A binder for this site has to cover exposed leucines, prolines and aromatic rings while accommodating the charged side chains among them. The site spans helices and loops of a bacterial JAB1/MPN/MOV34 metalloenzyme domain-containing protein, and the binder is a 64-residue minibinder. All structures and outcomes here are computed, and none has been measured.

Target sequence: MPATKELTLTQQIWDEISRHAAEAFPEECCGVILDHGKALEVRRCSNIQNTLHALDPETYRRTATTAYAMDPKELEAILQDAESRGTRIKAFYHSHPDHEAYFSEEDKAFATPFGEPTFPESIQIVISIYGRIVRRTLAFAWSDDKKDFVEIPLRKS

Starting binder: MRKLKFKPDVRVLAVLSANGYLAEIAKDDDGRYYLRIWNDDLDEFDSFEITEDEAKELFKSRFR

Computed backbone of the complex, before any changes:
């Protein structure tokens, strides 16, 4: 059996995603962590959920306080940059203001739009934050054996 | 692709940018797939029924 997957973040990366979550509070934040081989890089992404809610509230029933949607132009630019530099998408992150860290069925559905993960090697990070104070951060990875996301250890280096 | 005259009741699979326009790939309860593109002039999504293969190709095109 292969070893259990885990994610290690440096203090700098940990602080940056936590700061993003605190700055966005009481709205969800989101973004990407790129792996350049010798260093990780956080790329913040704008949460356009409020825009989508305003444009089509029957389809996008929740606001940015309880949902997120990455700005597609920003995400496309991040993906193109990563491809052009040969870097990997290490993780995606988002925050849950005033809620626990869990990877919801909605999160899973967006990660597997056709029944298979779009980024099977990328980790999903969920940041639980209450009153601008991060309370817990969890990581989830796709398991081919279980055909589902499973929680993995998250370590600070 | 044929533009629909009504708004289908859908679940969104992906939000994307098509030539700078807000767009989305969506699916209804019957398993039909749609491309929806925001129309600033009309303040509504223009909806087009697409096949599953077309939906997968549009989704994958974001990685090129």
């Amino acid at each position: 059996m292969p070893a259990t997957k885990e994610l290690t973040l440096t203090q700098q990366i940990w602080d940056e995603i936590s700061r993003h979550a605190a700055e966005a509070f009481p709205e969800e934040c989101c973004g990407v962590i790129l792996d350049h081989g010798k260093a990780l890089e956080v790329r913040r992404c704008s949460n356009i959920q409020n825009t989508l809610h305003a444009l089509d509230p029957e389809t996008y029933r929740r606001t940015a306080t309880t949902a997120y949607a990455m700005d597609p132009k920003e995400l496309e630019a991040i993906l193109q940059d990563a491809e052009s530099r040969g870097t990997r998408i290490k993780a995606f992150y988002h925050s849950h203001p005033d809620h626990e860290a869990y990877f919801s069925e909605e999160d899973k559905a967006f990660a597997t739009p056709f029944g298979e993960p779009t980024f099977p090697e990328s980790i999903q990070i969920v940041i639980s934050i209450y009153g601008r104070i991060v309370r817990r951060t969890l990581a989830f990875a796709w398991s081919d054996d279980k055909k589902d996301f499973v929680e993995i250890p998250l370590r600070k280096s | 692709m044929r533009k629909l005259k009504f708004k289908p009741d859908v679940r969104v699979l992906a939000v994307l940018s098509a030539n700078g326009y807000l767009a989305e790939i969506a699916k209804d309860d019957d398993g039909r797939y749609y491309l929806r593109i925001w129309n600033d002039d009309l303040d509504e999504f223009d909806s087009f029924e697409i096949t599953e293969d077309e939906a997968k190709e549009l989704f994958k095109s974001r990685f090129r």

Each trial mutates the running best and is judged against it.

Could leucine in place of the binder's Ser17 weaken the interaction with the target? Prediction: unlikely; it should strengthen it. On the first strand, serine only grazes target Pro72, Lys73 and Glu76. Leucine packs against the proline and lysine and makes a backbone hydrogen bond to Glu76, probably helped by its larger nonpolar surface. Leu17 joins the running best.

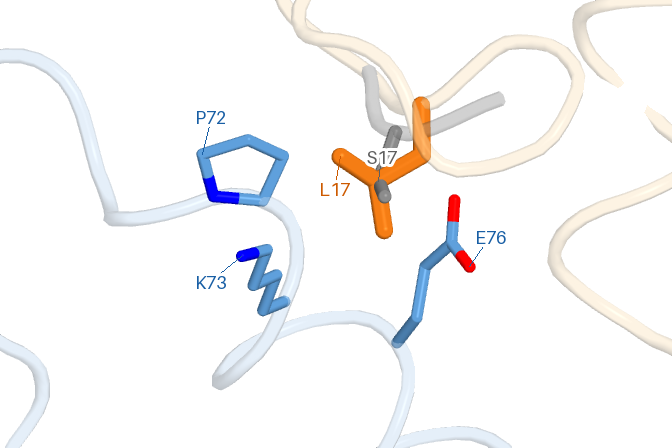
Leucine in place of Ser17 beside target Pro72, Lys73 and Glu76, with the old side chain gray, the new one orange and the target blue. These views use one predicted model apiece and draw its polar contacts as dashes; the description keeps to bonds found in a majority of the models.

With glutamine in place of Val12, how well does this binder bind? Prediction: probably far less well than before. This first-strand valine rests against target Tyr60 and Phe110, and with glutamine the binder cannot be placed reliably. A long polar side chain may be ill suited to those rings.

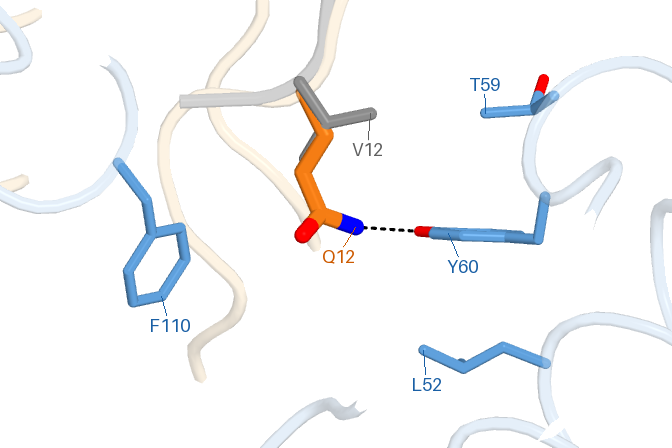
Glutamine in place of Val12, with target Leu52, Thr59, Tyr60 and Phe110.

Up, down or flat: how does binding respond to asparagine in place of Val12, tryptophan in place of Tyr33, tyrosine in place of Trp38 and tyrosine in place of Phe59? Prediction: sharply down. The original residues all pack against the target: Val12 on Tyr60 and Phe110, Tyr33 on Phe114, Trp38 on Leu55, and Phe59 on Pro113, Phe114 and Thr118. No dependable arrangement emerges, and no single mutation can be blamed.

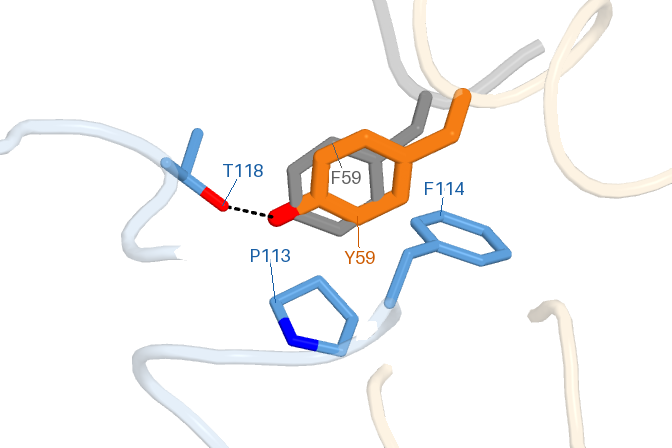
Tyrosine in place of Phe59, with target Pro113, Phe114 and Thr118.

Can you tell whether leucine in place of Val12, together with valine in place of each of Leu13, Leu17 and Ala55, damages the interface? Prediction: yes, binding likely suffers greatly. The placement becomes uncertain, casting doubt on contacts with target Tyr60, Phe110, Pro113, Pro72, Lys73 and Phe114. All four replacements are nonpolar, which suggests that shape matters too.

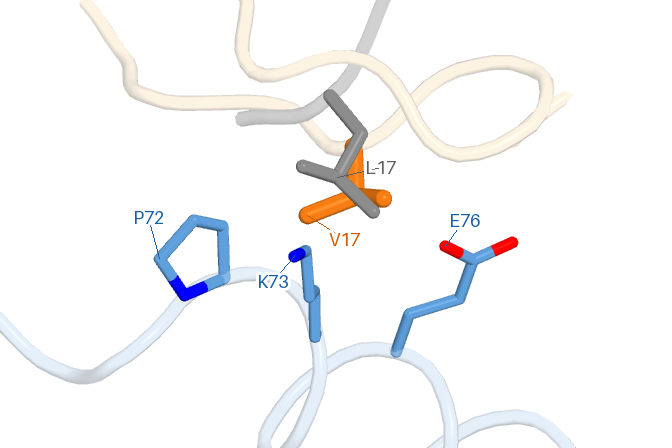
Valine in place of Leu17, with target Pro72, Lys73 and Glu76.

Does tyrosine in place of Leu22 improve binding? Prediction: no, it makes binding worse. From the second strand, leucine packs against target Leu52. Tyrosine also reaches Ile48, Thr51, Leu55 and Pro72, while the binder's Val12 loses target Phe110. The ring touches more but may fit less comfortably.

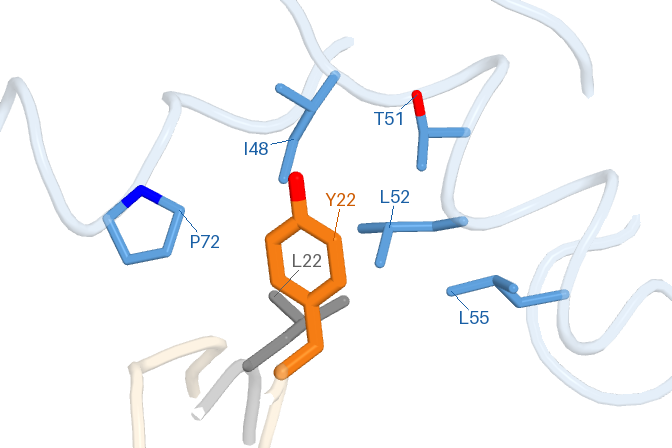
Tyrosine in place of Leu22, with target Ile48, Thr51, Leu52, Leu55 and Pro72.

Could asparagine in place of Lys7 weaken the interaction? Prediction: yes, it likely does. This loop lysine forms salt bridges with target Asp56 and Glu58 and a hydrogen bond with Thr59. Asparagine holds no lasting contact, presumably because it is too short and lacks the complementary charge.

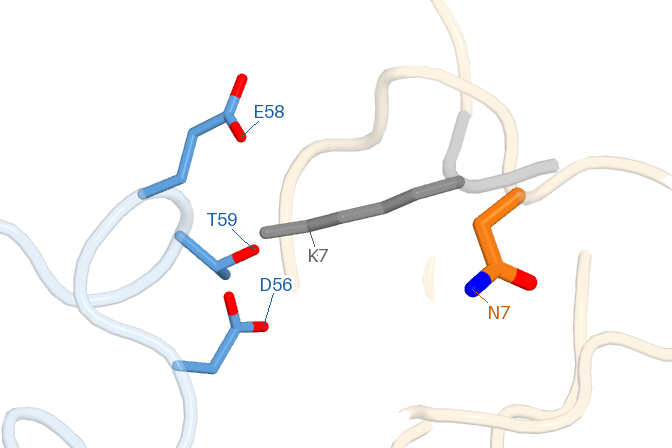
Asparagine in place of Lys7, with target Asp56, Glu58 and Thr59.

How well does the binder bind with lysine in place of Glu24? Prediction: probably much less well. The second-strand glutamate hydrogen-bonds to target Tyr60, whereas the lysine variant finds no convincing position. Lysine cannot accept a hydrogen bond from the tyrosine hydroxyl, which may outweigh any attraction to nearby target Asp56.

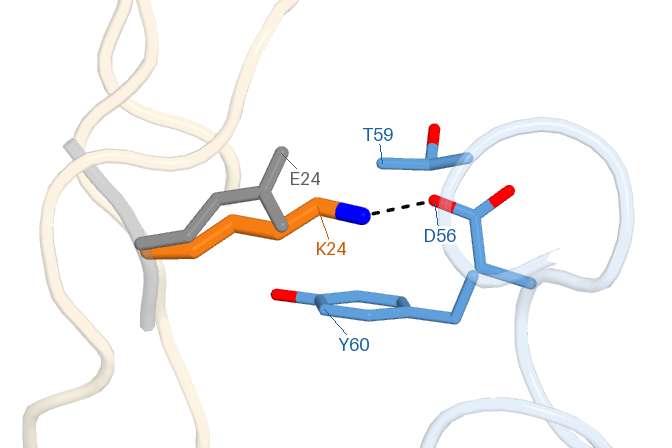
Lysine in place of Glu24, with target Asp56, Thr59 and Tyr60.

Up, down or flat: what does tyrosine in place of Phe45 do to binding? Prediction: down. Either ring packs from the fourth strand against target Asp56, but with tyrosine the binder's Lys7 loses its salt bridge to target Glu58, and Val12 leaves target Phe110. The added hydroxyl may nudge the binder out of alignment.

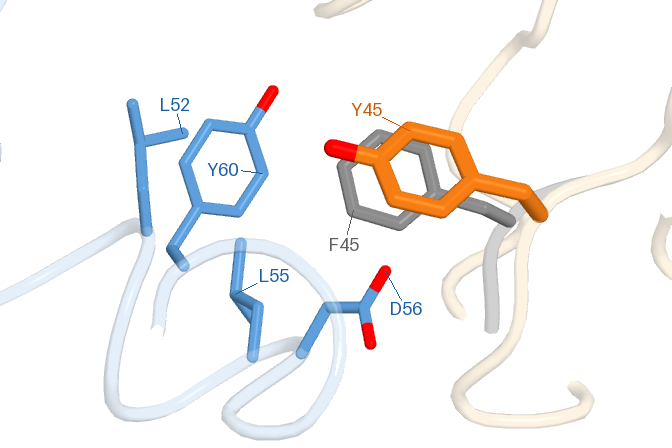
Tyrosine in place of Phe45, with target Leu52, Leu55, Asp56 and Tyr60.

Would you say that leucine in place of Val12, on its own, damages the interface? Prediction: yes, binding likely suffers. Leucine keeps target Tyr60 but misses Phe110. Taken with the glutamine result, this suggests a preference for a compact nonpolar side chain. The drop is milder than in the four-mutation trial containing Leu12, so the accompanying valines probably contributed there.

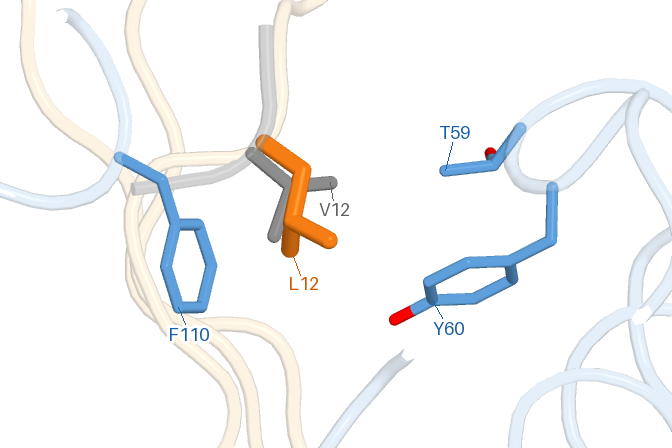
Leucine in place of Val12, with target Thr59, Tyr60 and Phe110.

Does phenylalanine in place of Leu17 improve binding? Prediction: no, it weakens it. The ring still covers target Pro72 and Lys73, but the backbone hydrogen bond to Glu76 disappears, as does the contact between binder Val12 and target Phe110. Leucine may be large enough to pack, unlike serine, without holding the strand away.

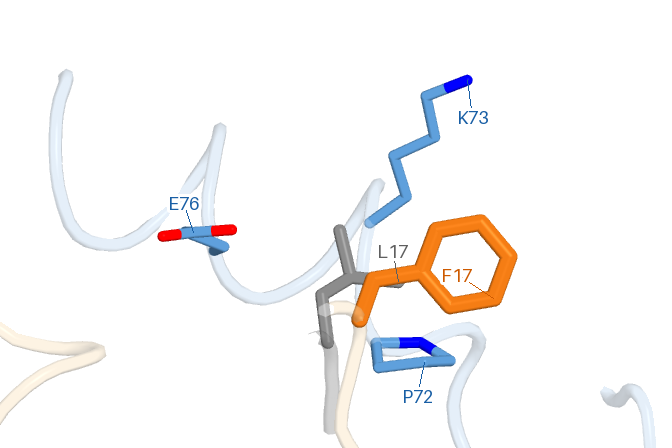
Phenylalanine in place of Leu17, with target Pro72, Lys73 and Glu76.

Could alanine in place of Leu22 weaken the interaction? Prediction: yes, and probably by a lot. Packing against target Leu52 is lost, and the methyl group only brushes Leu55. Alanine likely leaves a gap where tyrosine was too bulky.

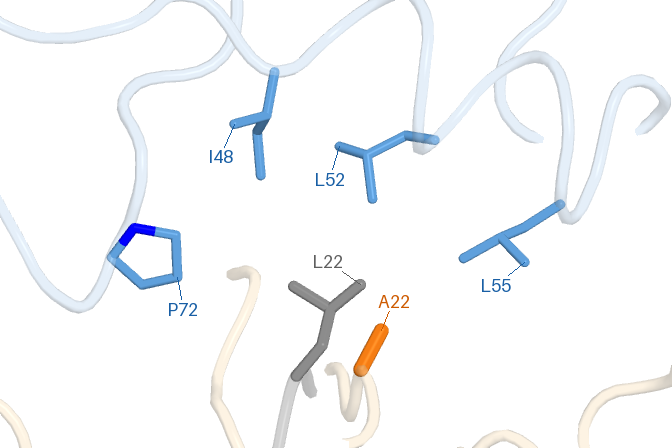
Alanine in place of Leu22, with target Ile48, Leu52, Leu55 and Pro72.

With glutamate in place of Ala55, how well does the binder bind? Prediction: probably far less well. Alanine on the binder's helix lies against target Phe114, and with glutamate the model cannot settle on a complex. A larger, charged group plausibly crowds the ring and is costly to bury.

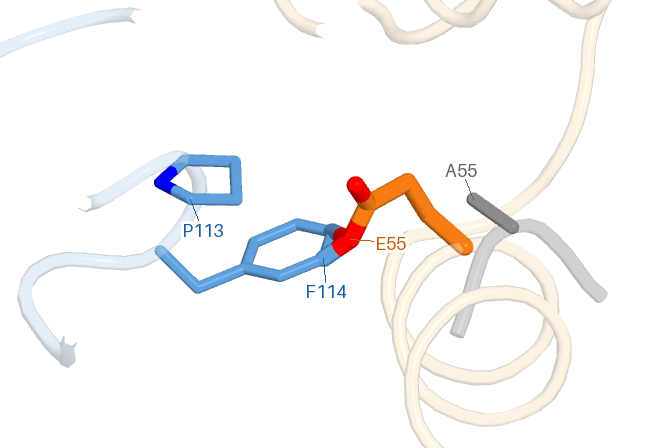
Glutamate in place of Ala55, with target Pro113 and Phe114.

Up, down or flat: where does proline in place of Phe59 take binding? Prediction: far down. Packing against target Pro113, Phe114 and Thr118 vanishes. The binder's Phe63 also loses target Thr118, although its Leu13 picks up Phe114. Proline offers little surface and, lacking a backbone NH, probably distorts the helix.

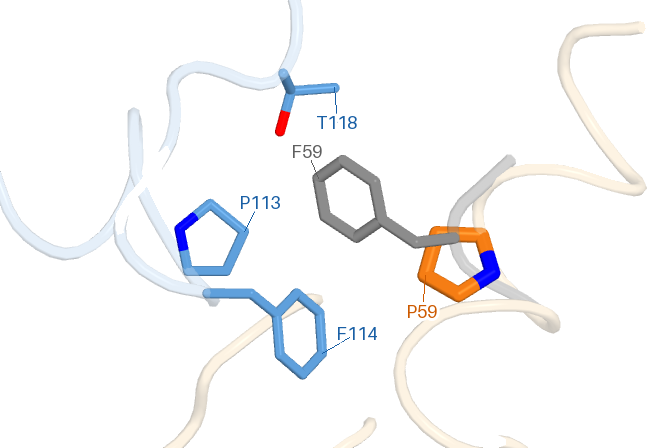
Proline in place of Phe59, with target Pro113, Phe114 and Thr118.

Can you tell whether aspartate in place of Glu24 damages the interface? Prediction: no, it likely benefits binding greatly. The hydrogen bond to target Tyr60 survives, while the binder's Arg36 gains packing against target Thr59 and its Phe45 against Tyr60. The shorter acid may draw the sheet closer while keeping the acceptor that lysine lacks. Val12 loses target Phe110 here too, so that loss is a poor explanation for the earlier declines. Aspartate is carried into the running best.

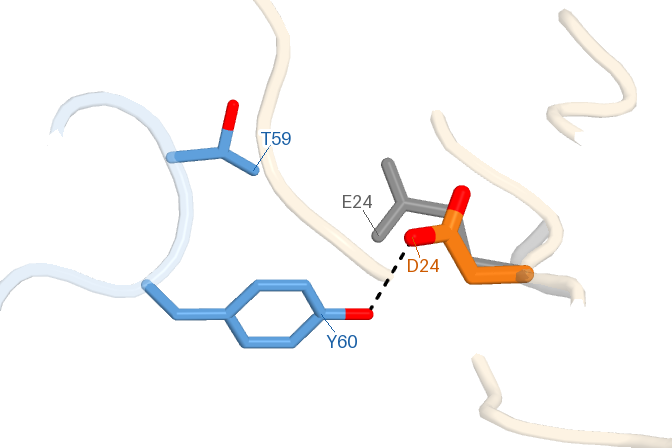
Aspartate in place of Glu24, with target Thr59 and Tyr60.

Does leucine in place of Phe45 improve binding? Prediction: no, it makes binding much worse. Phenylalanine now packs against target Asp56 and Tyr60, and leucine holds neither. The binder shifts, and its Lys7 loses the salt bridge to Asp56. This position seems to need a flat ring, preferably without tyrosine's hydroxyl.

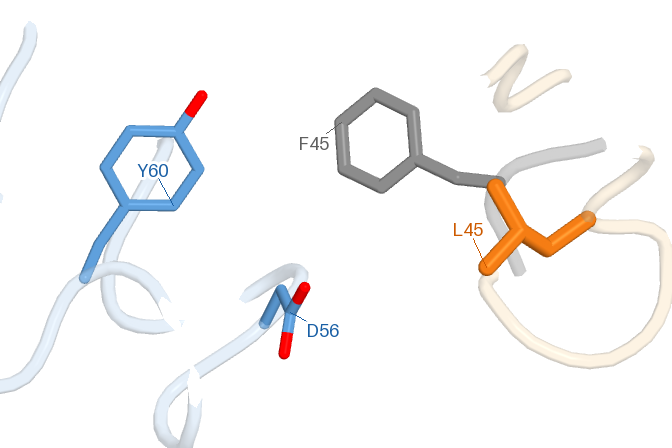
Leucine in place of Phe45, with target Asp56 and Tyr60.

Could aspartate in place of Arg11 weaken the interaction? Prediction: unlikely; it should stay similar. Neither side chain makes a persistent contact with the target from this first-strand position, which may be why reversing the charge matters so little. The running best keeps arginine.

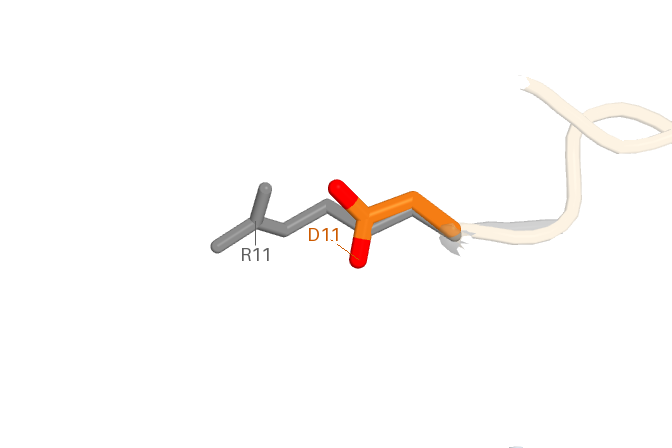
Aspartate in place of Arg11, with no target residue close enough to draw.

How well does the binder bind with isoleucine in place of Leu16? Prediction: probably about as well as before. Both isomers merely skim target Pro72. The binder's neighboring Val15 gains a contact with target Leu52, to no clear effect, and leucine stays.

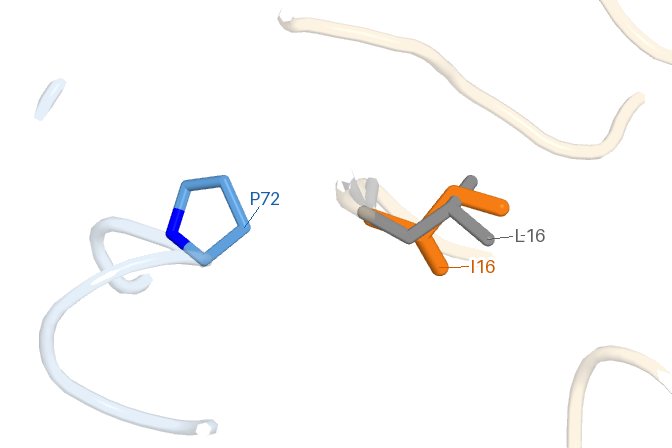
Isoleucine in place of Leu16, with target Pro72.

Up, down or flat: what follows from lysine in place of Asp9, isoleucine in place of Leu58, leucine in place of Phe59 and phenylalanine in place of Arg62? Prediction: up. On the helix, Arg62 hardly reaches target Leu79, whereas Phe62 packs against target Pro72 and Glu76. Leu59 retains target Pro113 and Phe114 but gives up Thr118. Lys9 and Ile58 have no stable target contacts. Elsewhere, binder Leu22 gains target Pro72, binder Glu52 gains target Phe114, and binder Phe63 trades target Leu79 for Leu75. The new ring is a plausible contributor, but its effect is not isolated. All four mutations enter the running best.

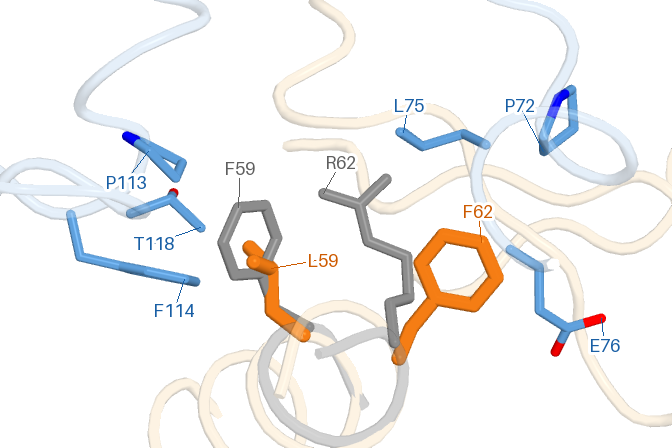
Leucine in place of Phe59 and phenylalanine in place of Arg62, with target Pro72, Leu75, Glu76, Pro113, Phe114 and Thr118.

Would you say that isoleucine in place of Leu16 damages this updated interface? Prediction: no, binding likely holds. The touch on target Pro72 remains faint. Binder Val15 again gains target Leu52, while binder Leu22 loses Pro72. Position 16 appears peripheral, and leucine is retained.

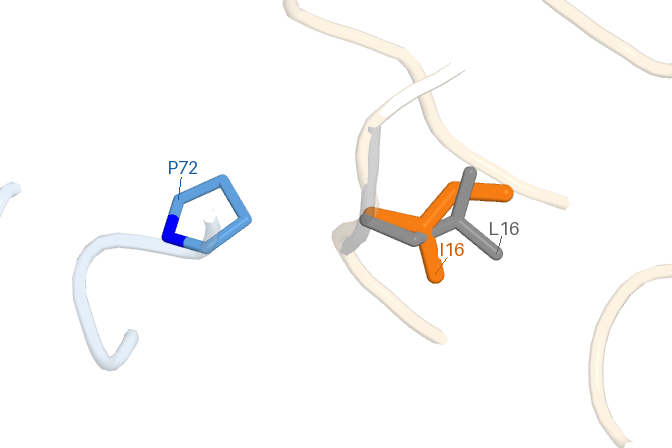
Isoleucine in place of Leu16 in the updated binder, with target Pro72.

The best design overall carries Lys9, Leu17, Asp24, Ile58, Leu59 and Phe62. It is predicted to bind far better than the starting binder, with a confidently modelled interface.

Final binder: MRKLKFKPKVRVLAVLLANGYLADIAKDDDGRYYLRIWNDDLDEFDSFEITEDEAKEILKSFFR

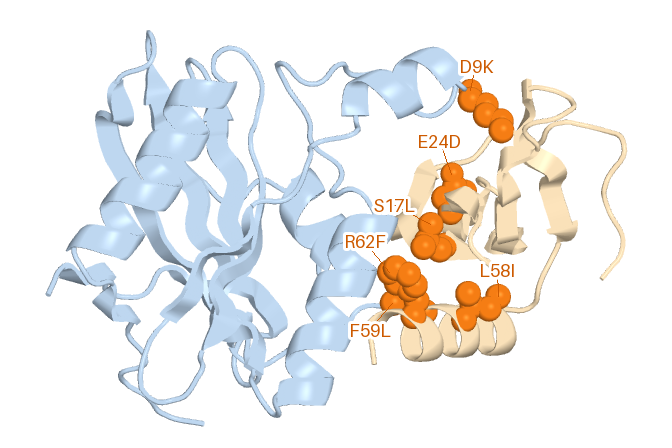
The final complex, with the target pale blue, the binder pale orange and side chains that differ from the start as orange spheres.

The predictions favor closely fitted nonpolar side chains on the binder's sheet: Val12 against target Tyr60 and Phe110, Leu17 against Pro72 and Lys73, Leu22 against Leu52, and Phe45 against Asp56 and Tyr60. On the helix, they favor small Ala55 beside target Phe114 and a sizable hydrophobic residue at position 59, with binder Phe62 and Phe63 extending the covered surface. Among polar residues, they favor positive Lys7 facing target Asp56 and Glu58, backed by binder Arg36, and a short acid at position 24 that hydrogen-bonds to target Tyr60.

They argue against polar or larger residues at binder position 12, rings at 17 and 22, alanine at 22, tyrosine or leucine at 45, glutamate at 55 and proline at 59, and against removing the positive charge at 7 or reversing the charge at 24.